Student: What is the target, and where does the binder sit?

Tutor: It is a DUF192 domain-containing protein from a Microthrixaceae bacterium, possibly just one domain of it. The site spans helical arginines, charged strand residues and loops bearing hydrophobic side chains. All structures and binding effects here are computed, and none is measured.

Student: These are the starting sequences.

Target: MAWLTRGGEVLASAEVALSRSERRKGLIGRTSLDGVFILEAKSVHTFGVRFPIDVAFCDSTGVVVRIVSMPRNRVCLPVWSAKTAIEAPQGAFHEWSLSEGDQLEIR

Nanobody, numbered sequentially along its chain: QVQLVESGGGLVQAGDSLRLSCAASGLTFIRYAMGWFRQAPGREREFVASILSSGTSEYGTDSVKGRFAISRDNAKNTMYLQMNSLKPEDTAVYYCAAANVFILGANSDYWGQGTQVTVSS

Predicted complex (target, then binder):
Amino acid sequence: MAWLTRGGEVLASAEVALSRSERRKGLIGRTSLDGVFILEAKSVHTFGVRFPIDVAFCDSTGVVVRIVSMPRNRVCLPVWSAKTAIEAPQGAFHEWSLSEGDQLEIR
Amino acid sequence: QVQLVESGGGLVQAGDSLRLSCAASGLTFIRYAMGWFRQAPGREREFVASILSSGTSEYGTDSVKGRFAISRDNAKNTMYLQMNSLKPEDTAVYYCAAANVFILGANSDYWGQGTQVTVSS
């Protein structure tokens, strides 16, 4: 069990994809997500994902460099500076007032 | 083995146009987002433009938007950068990059060796 934090504040529980198999599967087949799903990626897709998501892309230091809204069945343009993608149910980032430039940590 | 080979660079005068090409082999081209980067001596590598197989594209800075146009020919496994109204500030080595948008992971990105573009005043 991991946690997504900002300045010591816990934003959500986090599942971290550690294997190539977990990264490839992602959220495929799920109907919901309680926290966030985290993977090393510069791009994500929503083919096989059954609910809308928002994605925050972070650089190697954990700074948010782009936030995108992902309808189902889409591929986003790569965020070439990104190291990490954080997937959340649509609206979660707005609830936390997440912005580009925010420093995030995985604890 | 994946290879990305840039061509079309050279020495030109300010105001001229060049068209760069990036030929890709050893990959399923339509699964890759393609991109152009450039690096001038003593500077960090700068994002120029990228494009999905759908044609959806973006540009890095306002200084290149409107002068440069990225495109791709999926049947020929080739991406292009049309560079118009070239300025001395555009002098750099231009690199082709590819990222698989359906298979995620570190170190899955590919880069070409670069082609030199030199714009004299």

Each candidate is compared with the best design so far, the parent. What does Leu52 to Tyr in the binder's CDR2 do?

Tutor: It ranks far lower, with no reliable pose. Leu52 rests against the target's Cys76 and Leu77, where a larger, rigid ring may not fit.

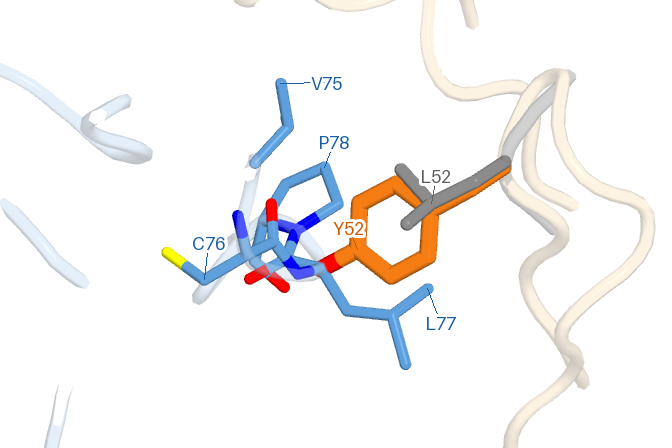
Leu52 to Tyr near the target's Cys76 and Leu77, with the old side chain gray, the new one orange and target residues blue. Throughout, dashed lines are the polar contacts of just the one model drawn; only those that persist from model to model count as bonds in the text.

Student: And Ala97 to Arg, in CDR3?

Tutor: That ranks far higher and becomes the parent. Both residues lie against the target's Trp80, so the contacts alone don't explain the gain. Arginine's long side chain may cover more of the ring.

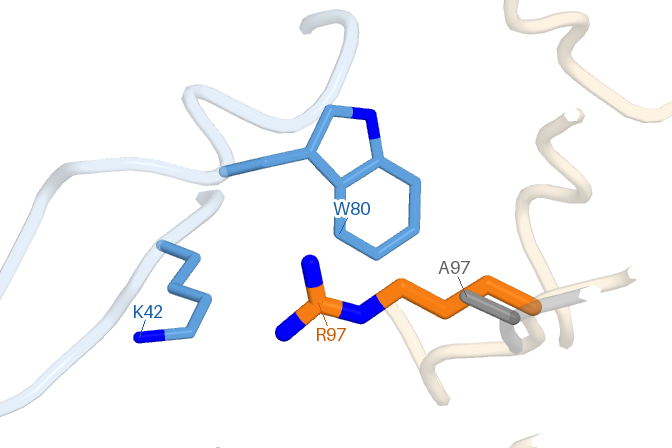
Ala97 to Arg beside the target's Lys42 and Trp80.

Student: What about Ser57 to Gly in CDR2, with Phe102 to Trp and Leu104 to Met in CDR3?

Tutor: The candidate ranks far lower, and the binder shifts. Phe102 sits against the target's His45, Phe47 and Val75, whereas tryptophan only grazes a different residue, the target's Leu104. The binder's own Leu104 touches Ala41 and makes a backbone hydrogen bond to Arg23, both lost with methionine. Gly57 has no steady contact, and neighbouring Thr56 leaves the target's Leu77. No single swap can be blamed.

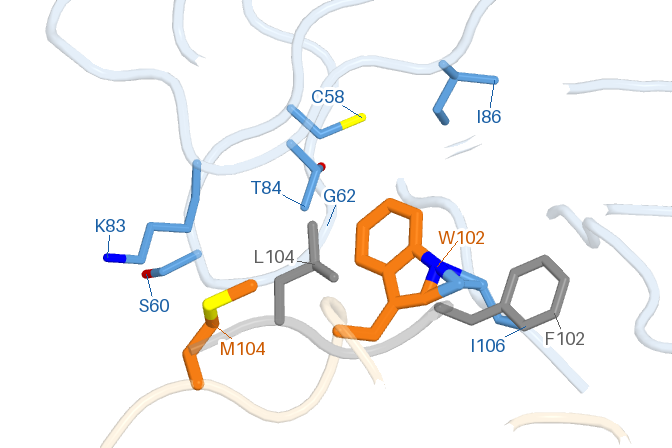
Phe102 to Trp and Leu104 to Met, with target residues including Lys83, Thr84 and Ile86.

Student: Suppose Arg97 goes to Val?

Tutor: Far lower is the result. Valine still meets the target's Trp80, and the binder's Asp109 even gains packing on Lys42, so the contacts leave the drop unexplained. Perhaps a branched side chain fits this spot poorly.

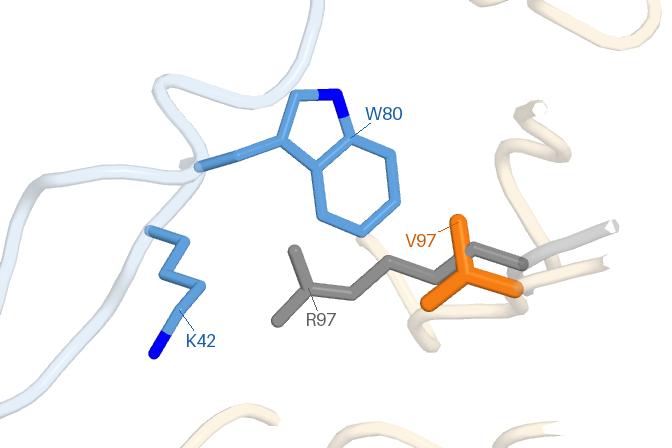
Arg97 to Val beside the target's Lys42 and Trp80.

Student: How do Met34 to Tyr in CDR1, Ser57 to Val and Ala99 to Val in CDR3 fare together?

Tutor: They rank far lower. Position 34 still brushes the target's Trp80, 57 brushes Leu77, and 99 still packs against Trp80, yet the pose moves. Added bulk may be nudging the binder out of place.

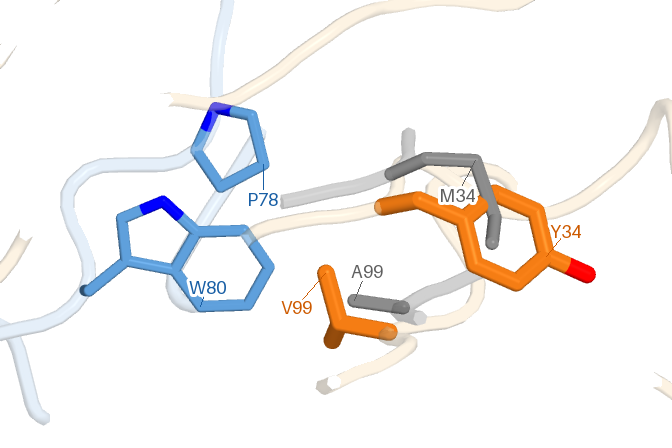
Ala99 to Val and Met34 to Tyr near the target's Pro78 and Trp80.

Student: What happens with Ile30 to Ser, in CDR1?

Tutor: It ranks far lower and yields no trustworthy pose. Ile30 has no steady contact with the target, so any effect is presumably indirect, perhaps through the loop's shape.

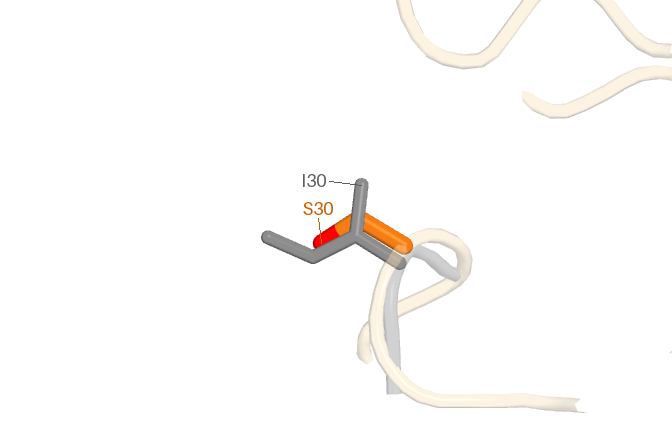
Ile30 to Ser, with no target residue close enough to be drawn.

Student: And Gly35 to Ile, at the end of CDR1?

Tutor: This also comes out far lower, with the pose uncertain. Gly35 just grazes the target's Trp80. Having no side chain, it may leave room that the indole ring needs.

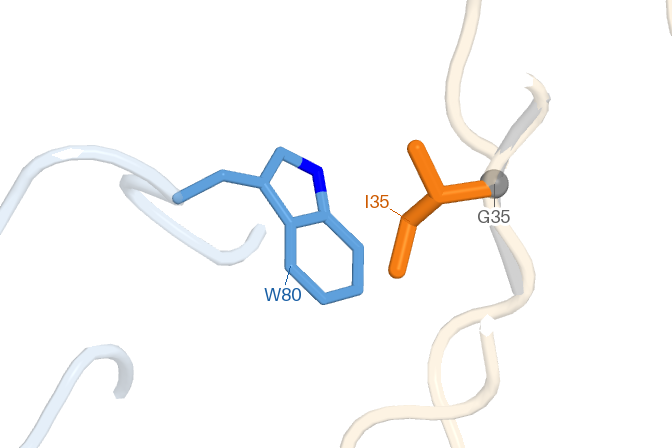
Gly35 to Ile beside the target's Trp80.

Student: What of Leu52 to Val and Glu58 to Tyr in CDR2, plus Arg97 to Val?

Tutor: The set ranks far lower and has no dependable pose. In this parent, Leu52 covers the target's Val75, Cys76 and Leu77, and valine has less reach. Glu58 touches Leu77 and forms a salt bridge with Arg66, which neutral tyrosine cannot do. Val97, at the Trp80 contact, already ranks far lower alone, so the other swaps can't be judged.

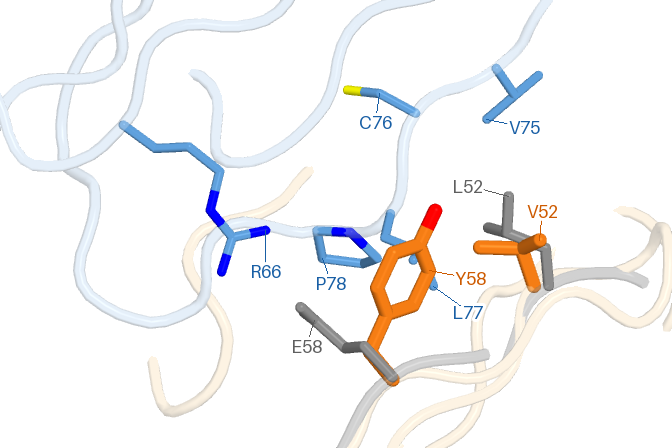
Glu58 to Tyr and Leu52 to Val near the target's Arg66, Val75 and Leu77.

Student: How about Ala99 to His, Phe102 to Ser and Leu104 to Gly?

Tutor: This one ranks higher and takes over as parent. Where alanine meets only the target's Trp80, His99 also reaches Ala41, Lys42 and Ser43, and hydrogen-bonds to the Lys42 backbone. Ser102 gives up phenylalanine's packing, and Gly104 touches the target only lightly. The binder's Ile103 gains a backbone hydrogen bond to Arg23, while its Ser50 trades packing on Trp80 for a hydrogen bond to it and contact with Pro78. Histidine's reach may outweigh the losses, but the swaps share the credit.

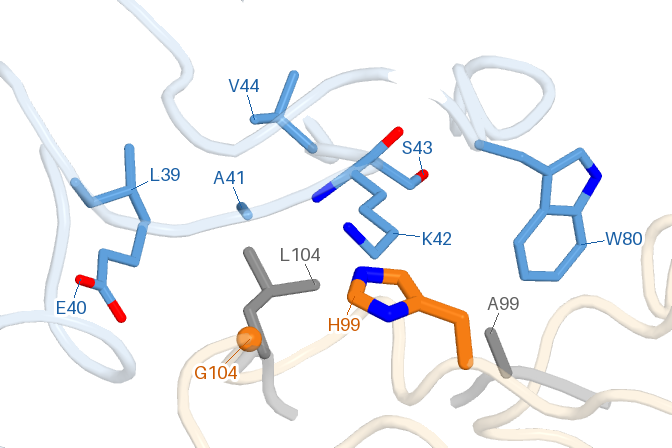
Ala99 to His and Leu104 to Gly near the target's Ala41, Lys42, Ser43 and Trp80.

Student: What follows from Met34 to Ile, with Gly104 to Tyr and Gly105 to Gln in CDR3?

Tutor: A far lower rank, and no convincing pose. Met34 only skims the target's Trp80. Gly104 lies near Arg23, Glu40 and Ala41, and Gly105 makes a backbone-to-backbone hydrogen bond with Glu40. Tyrosine could crowd that stretch, though its effect isn't isolated.

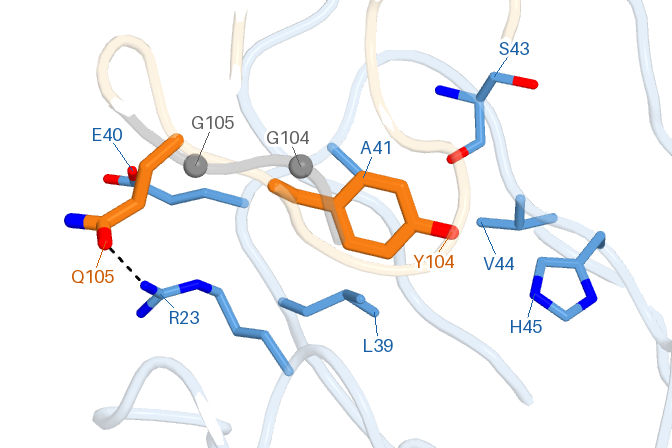
Gly104 to Tyr and Gly105 to Gln near the target's Arg23, Glu40 and Ala41.

Student: And Arg97 to Ala, Ser102 to Phe and Gly105 to His?

Tutor: Together they rank higher, giving a new parent. Ala97 keeps the contact with the target's Trp80 while removing a positive charge close to Lys42. Phe102 restores packing on His45, Phe47 and Val75. His105 lies against Arg23 and Glu40 and hydrogen-bonds to Glu40, while the binder's Ala106 takes over glycine's backbone bond. Ser50 moves from Pro78 back onto Trp80, and His99 gains Pro78 but loses Ala41 and its bond to Lys42.

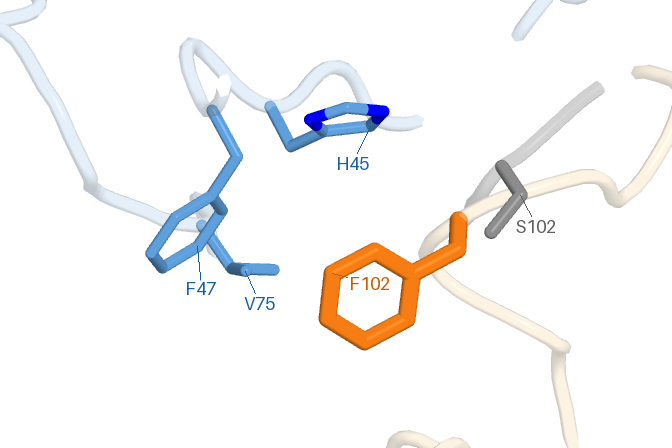
Ser102 to Phe beside the target's His45, Phe47 and Val75.

Student: What does His99 to Met do on its own?

Tutor: It ranks far lower. Methionine touches the same target residues, Lys42, Pro78 and Trp80, but hydrogen bonds vanish further along CDR3: from the backbones of Ile103 and Gly104 to Arg23, and from His105 to Glu40. This suggests that the rigid histidine ring helps position the loop.

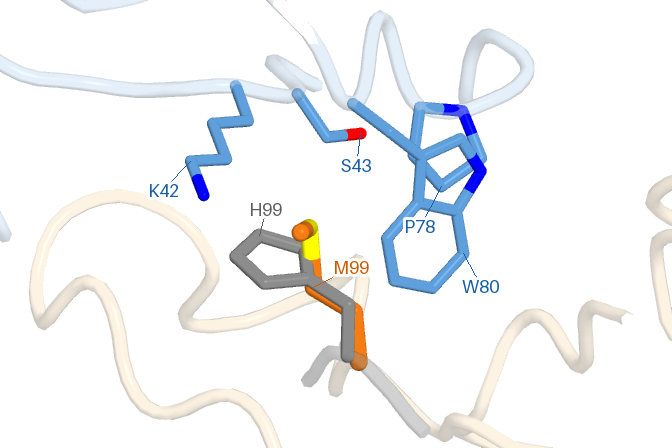
His99 to Met among the target's Lys42, Ser43, Pro78 and Trp80.

Student: How does Ala33 to Met in CDR1 do, with Ile103 to Glu and Asn107 to Gln in CDR3?

Tutor: The candidate falls far lower, without a credible pose. Ala33 sits against the target's Pro78, Ile103 against Arg24, and Asn107 hydrogen-bonds to Lys83. Glutamate might seem suited to the nearby arginines, but longer side chains at 33 or 107 could spoil the fit.

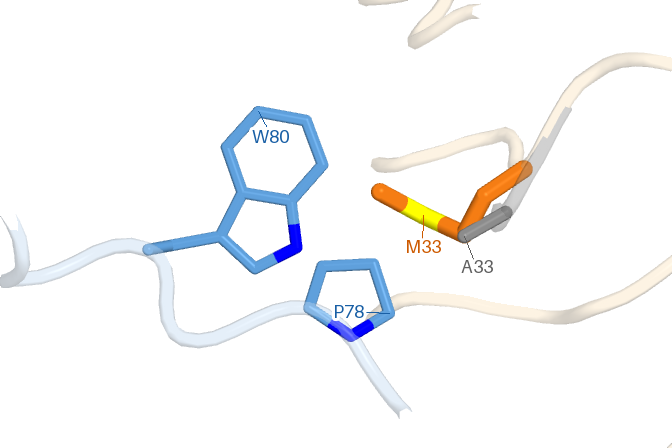
Ala33 to Met beside the target's Pro78 and Trp80.

Student: And Ile103 to Gln alone?

Tutor: It ranks about level, so the parent stays. Packing on the target's Arg24 goes, but the backbone hydrogen bond to Arg23 remains. The backbone seems to matter more here than the side chain.

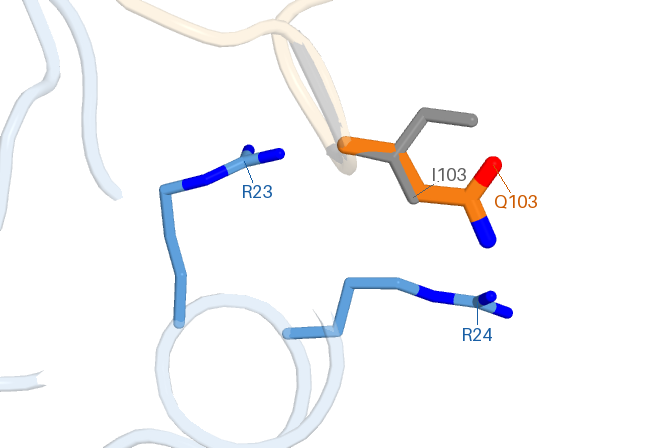
Ile103 to Gln beside the target's Arg23 and Arg24.

Student: What about Ala33 to Gln, Gly35 to Trp and His105 to Asp?

Tutor: They rank far lower, and no pose is reliable. Small residues by the target's Pro78 and Trp80 become bulky, while histidine's hydrogen bond to Glu40 gives way to a likely repulsion between acids. Any of these could be responsible.

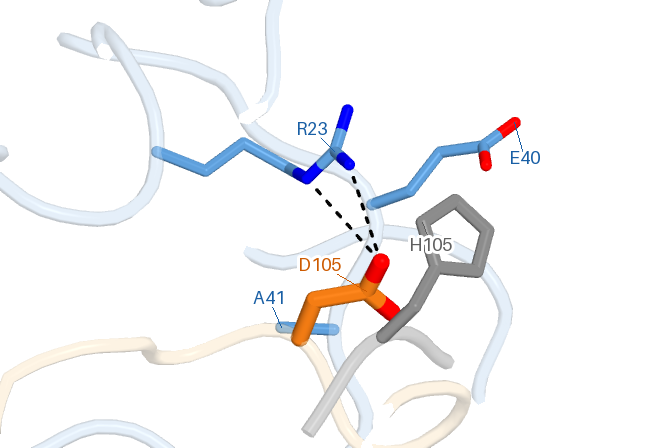
His105 to Asp near the target's Arg23, Glu40 and Ala41.

Student: Take Gly35 to Asp, Leu52 to Phe and, in CDR3, Ala98 to Thr.

Tutor: The rank is far lower and the pose unresolved. Gly35 and Ala98 both graze the target's Trp80, where extra bulk or a buried charge may be costly. Phenylalanine puts a ring where leucine fits against Val75, Cys76 and Leu77.

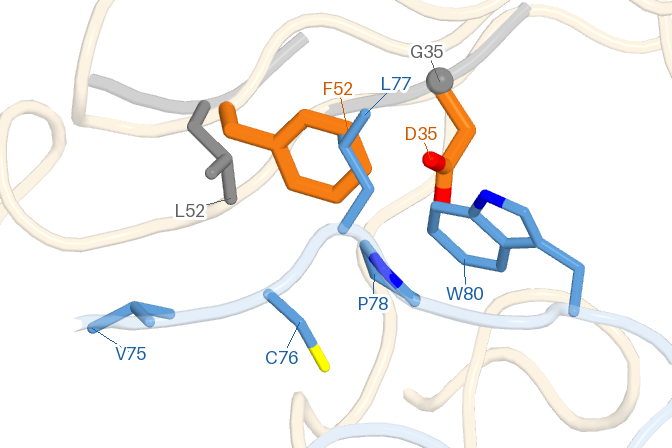
Leu52 to Phe and Gly35 to Asp, with the target's Val75 to Pro78 and Trp80.

Student: And Gly35 to Lys, Leu52 to Met and Ala98 to Val?

Tutor: Again far lower, with no firm pose. Methionine is a mild substitute at the target's Leu77 patch, but lysine and valine both add bulk near Trp80. Since isoleucine at 35 ranks far lower alone, lost space there is a plausible cause.

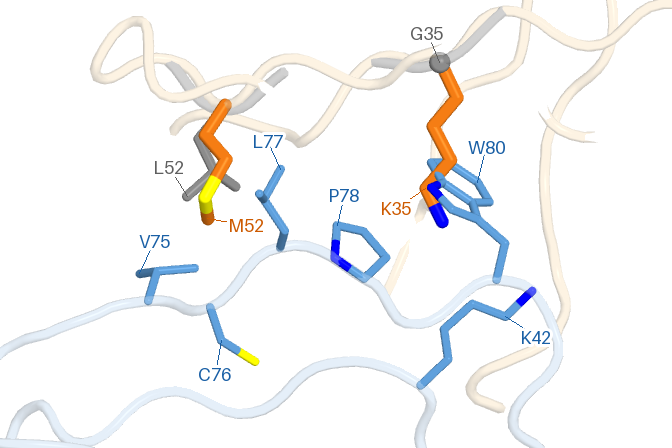
Leu52 to Met and Gly35 to Lys near the target's Lys42, Leu77 and Trp80.

Student: How do Leu52 to Val, Ser57 to Ile and Ala98 to Ile compare?

Tutor: They land far lower, and the placement is uncertain. Valine shortens the side chain covering the target's Val75 to Leu77, and the isoleucines replace small residues that skim Leu77 and Trp80. More hydrophobicity apparently doesn't ensure a fit.

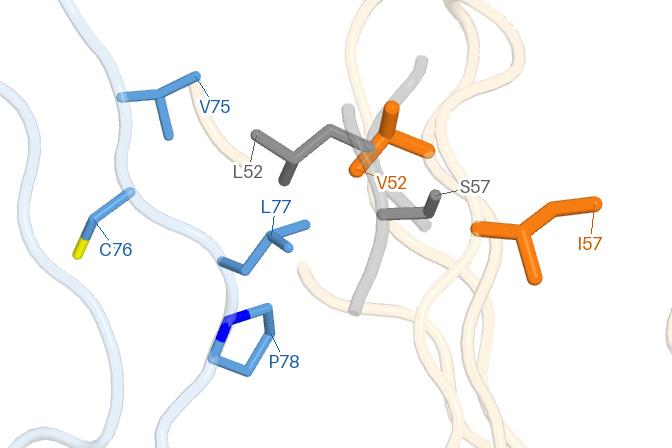
Leu52 to Val and Ser57 to Ile beside the target's Val75 to Pro78.

Student: What about Ser57 to Thr, Phe102 to Ile and Ile103 to Arg?

Tutor: That ranks lower. Thr57 brushes the target's Leu77 as serine does, but the binder's Glu58 loses its packing there. Ile102 only grazes His45 and Val75 and misses the target's Phe47. Arg103 keeps the backbone bond to Arg23 and the packing on Arg24, but brings like charges together. Weaker packing and repulsion may both contribute.

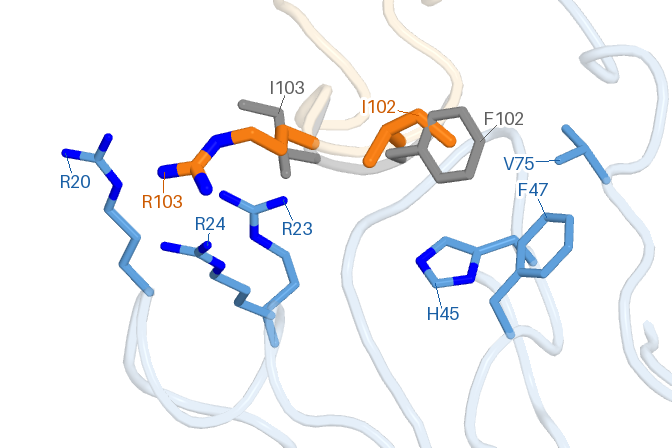
Phe102 to Ile and Ile103 to Arg near the target's Arg23, Arg24, His45, Phe47 and Val75.

Student: Which design is best overall?

Tutor: The one carrying Ala99 to His, Leu104 to Gly and Gly105 to His, with Ala97 and Phe102 restored. It ranks far higher than the start, and its predicted interface is confident.

Final sequence: QVQLVESGGGLVQAGDSLRLSCAASGLTFIRYAMGWFRQAPGREREFVASILSSGTSEYGTDSVKGRFAISRDNAKNTMYLQMNSLKPEDTAVYYCAAHNVFIGHANSDYWGQGTQVTVSS

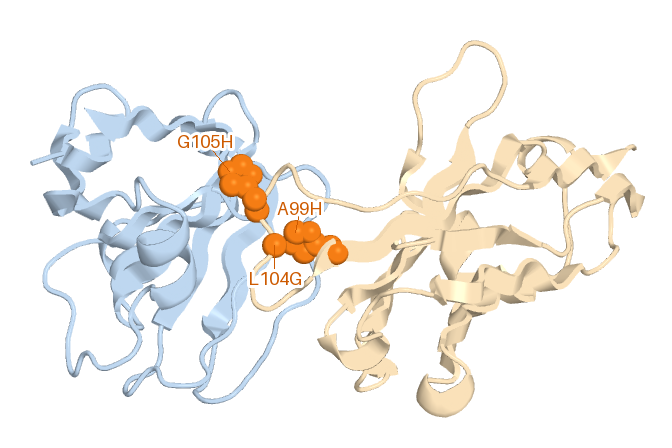
The final complex, with the target pale blue, the binder pale orange and side chains that differ from the start as orange spheres.

Student: So what does this target want from a binder?

Tutor: The predictions favor enclosing the target's Trp80 with the binder's framework Phe37 and Phe47, plus Ser50, Ala97 and His99. Histidine at 99 is preferred to methionine, and arginine at 97 helps while 99 is still alanine. They also favor leucine at 52 against the target's Val75 to Leu77, and phenylalanine at 102 against its His45, Phe47 and Val75.

Around those contacts, the binder's Glu58 and Asp109 pair with Arg66 and Lys42. CDR3 offers hydrogen bonds from the backbones of 103 and 104 to Arg23, from His105 and Ala106 to Glu40, and from Asn107 to Lys83. Position 103 tolerates glutamine.

The predictions argue against isoleucine at 35, tyrosine at 52, valine at 97 and serine at 30. On weaker evidence from combined swaps, they also disfavor bulk at 33 and 98, and like charges facing the target's Arg24 or Glu40.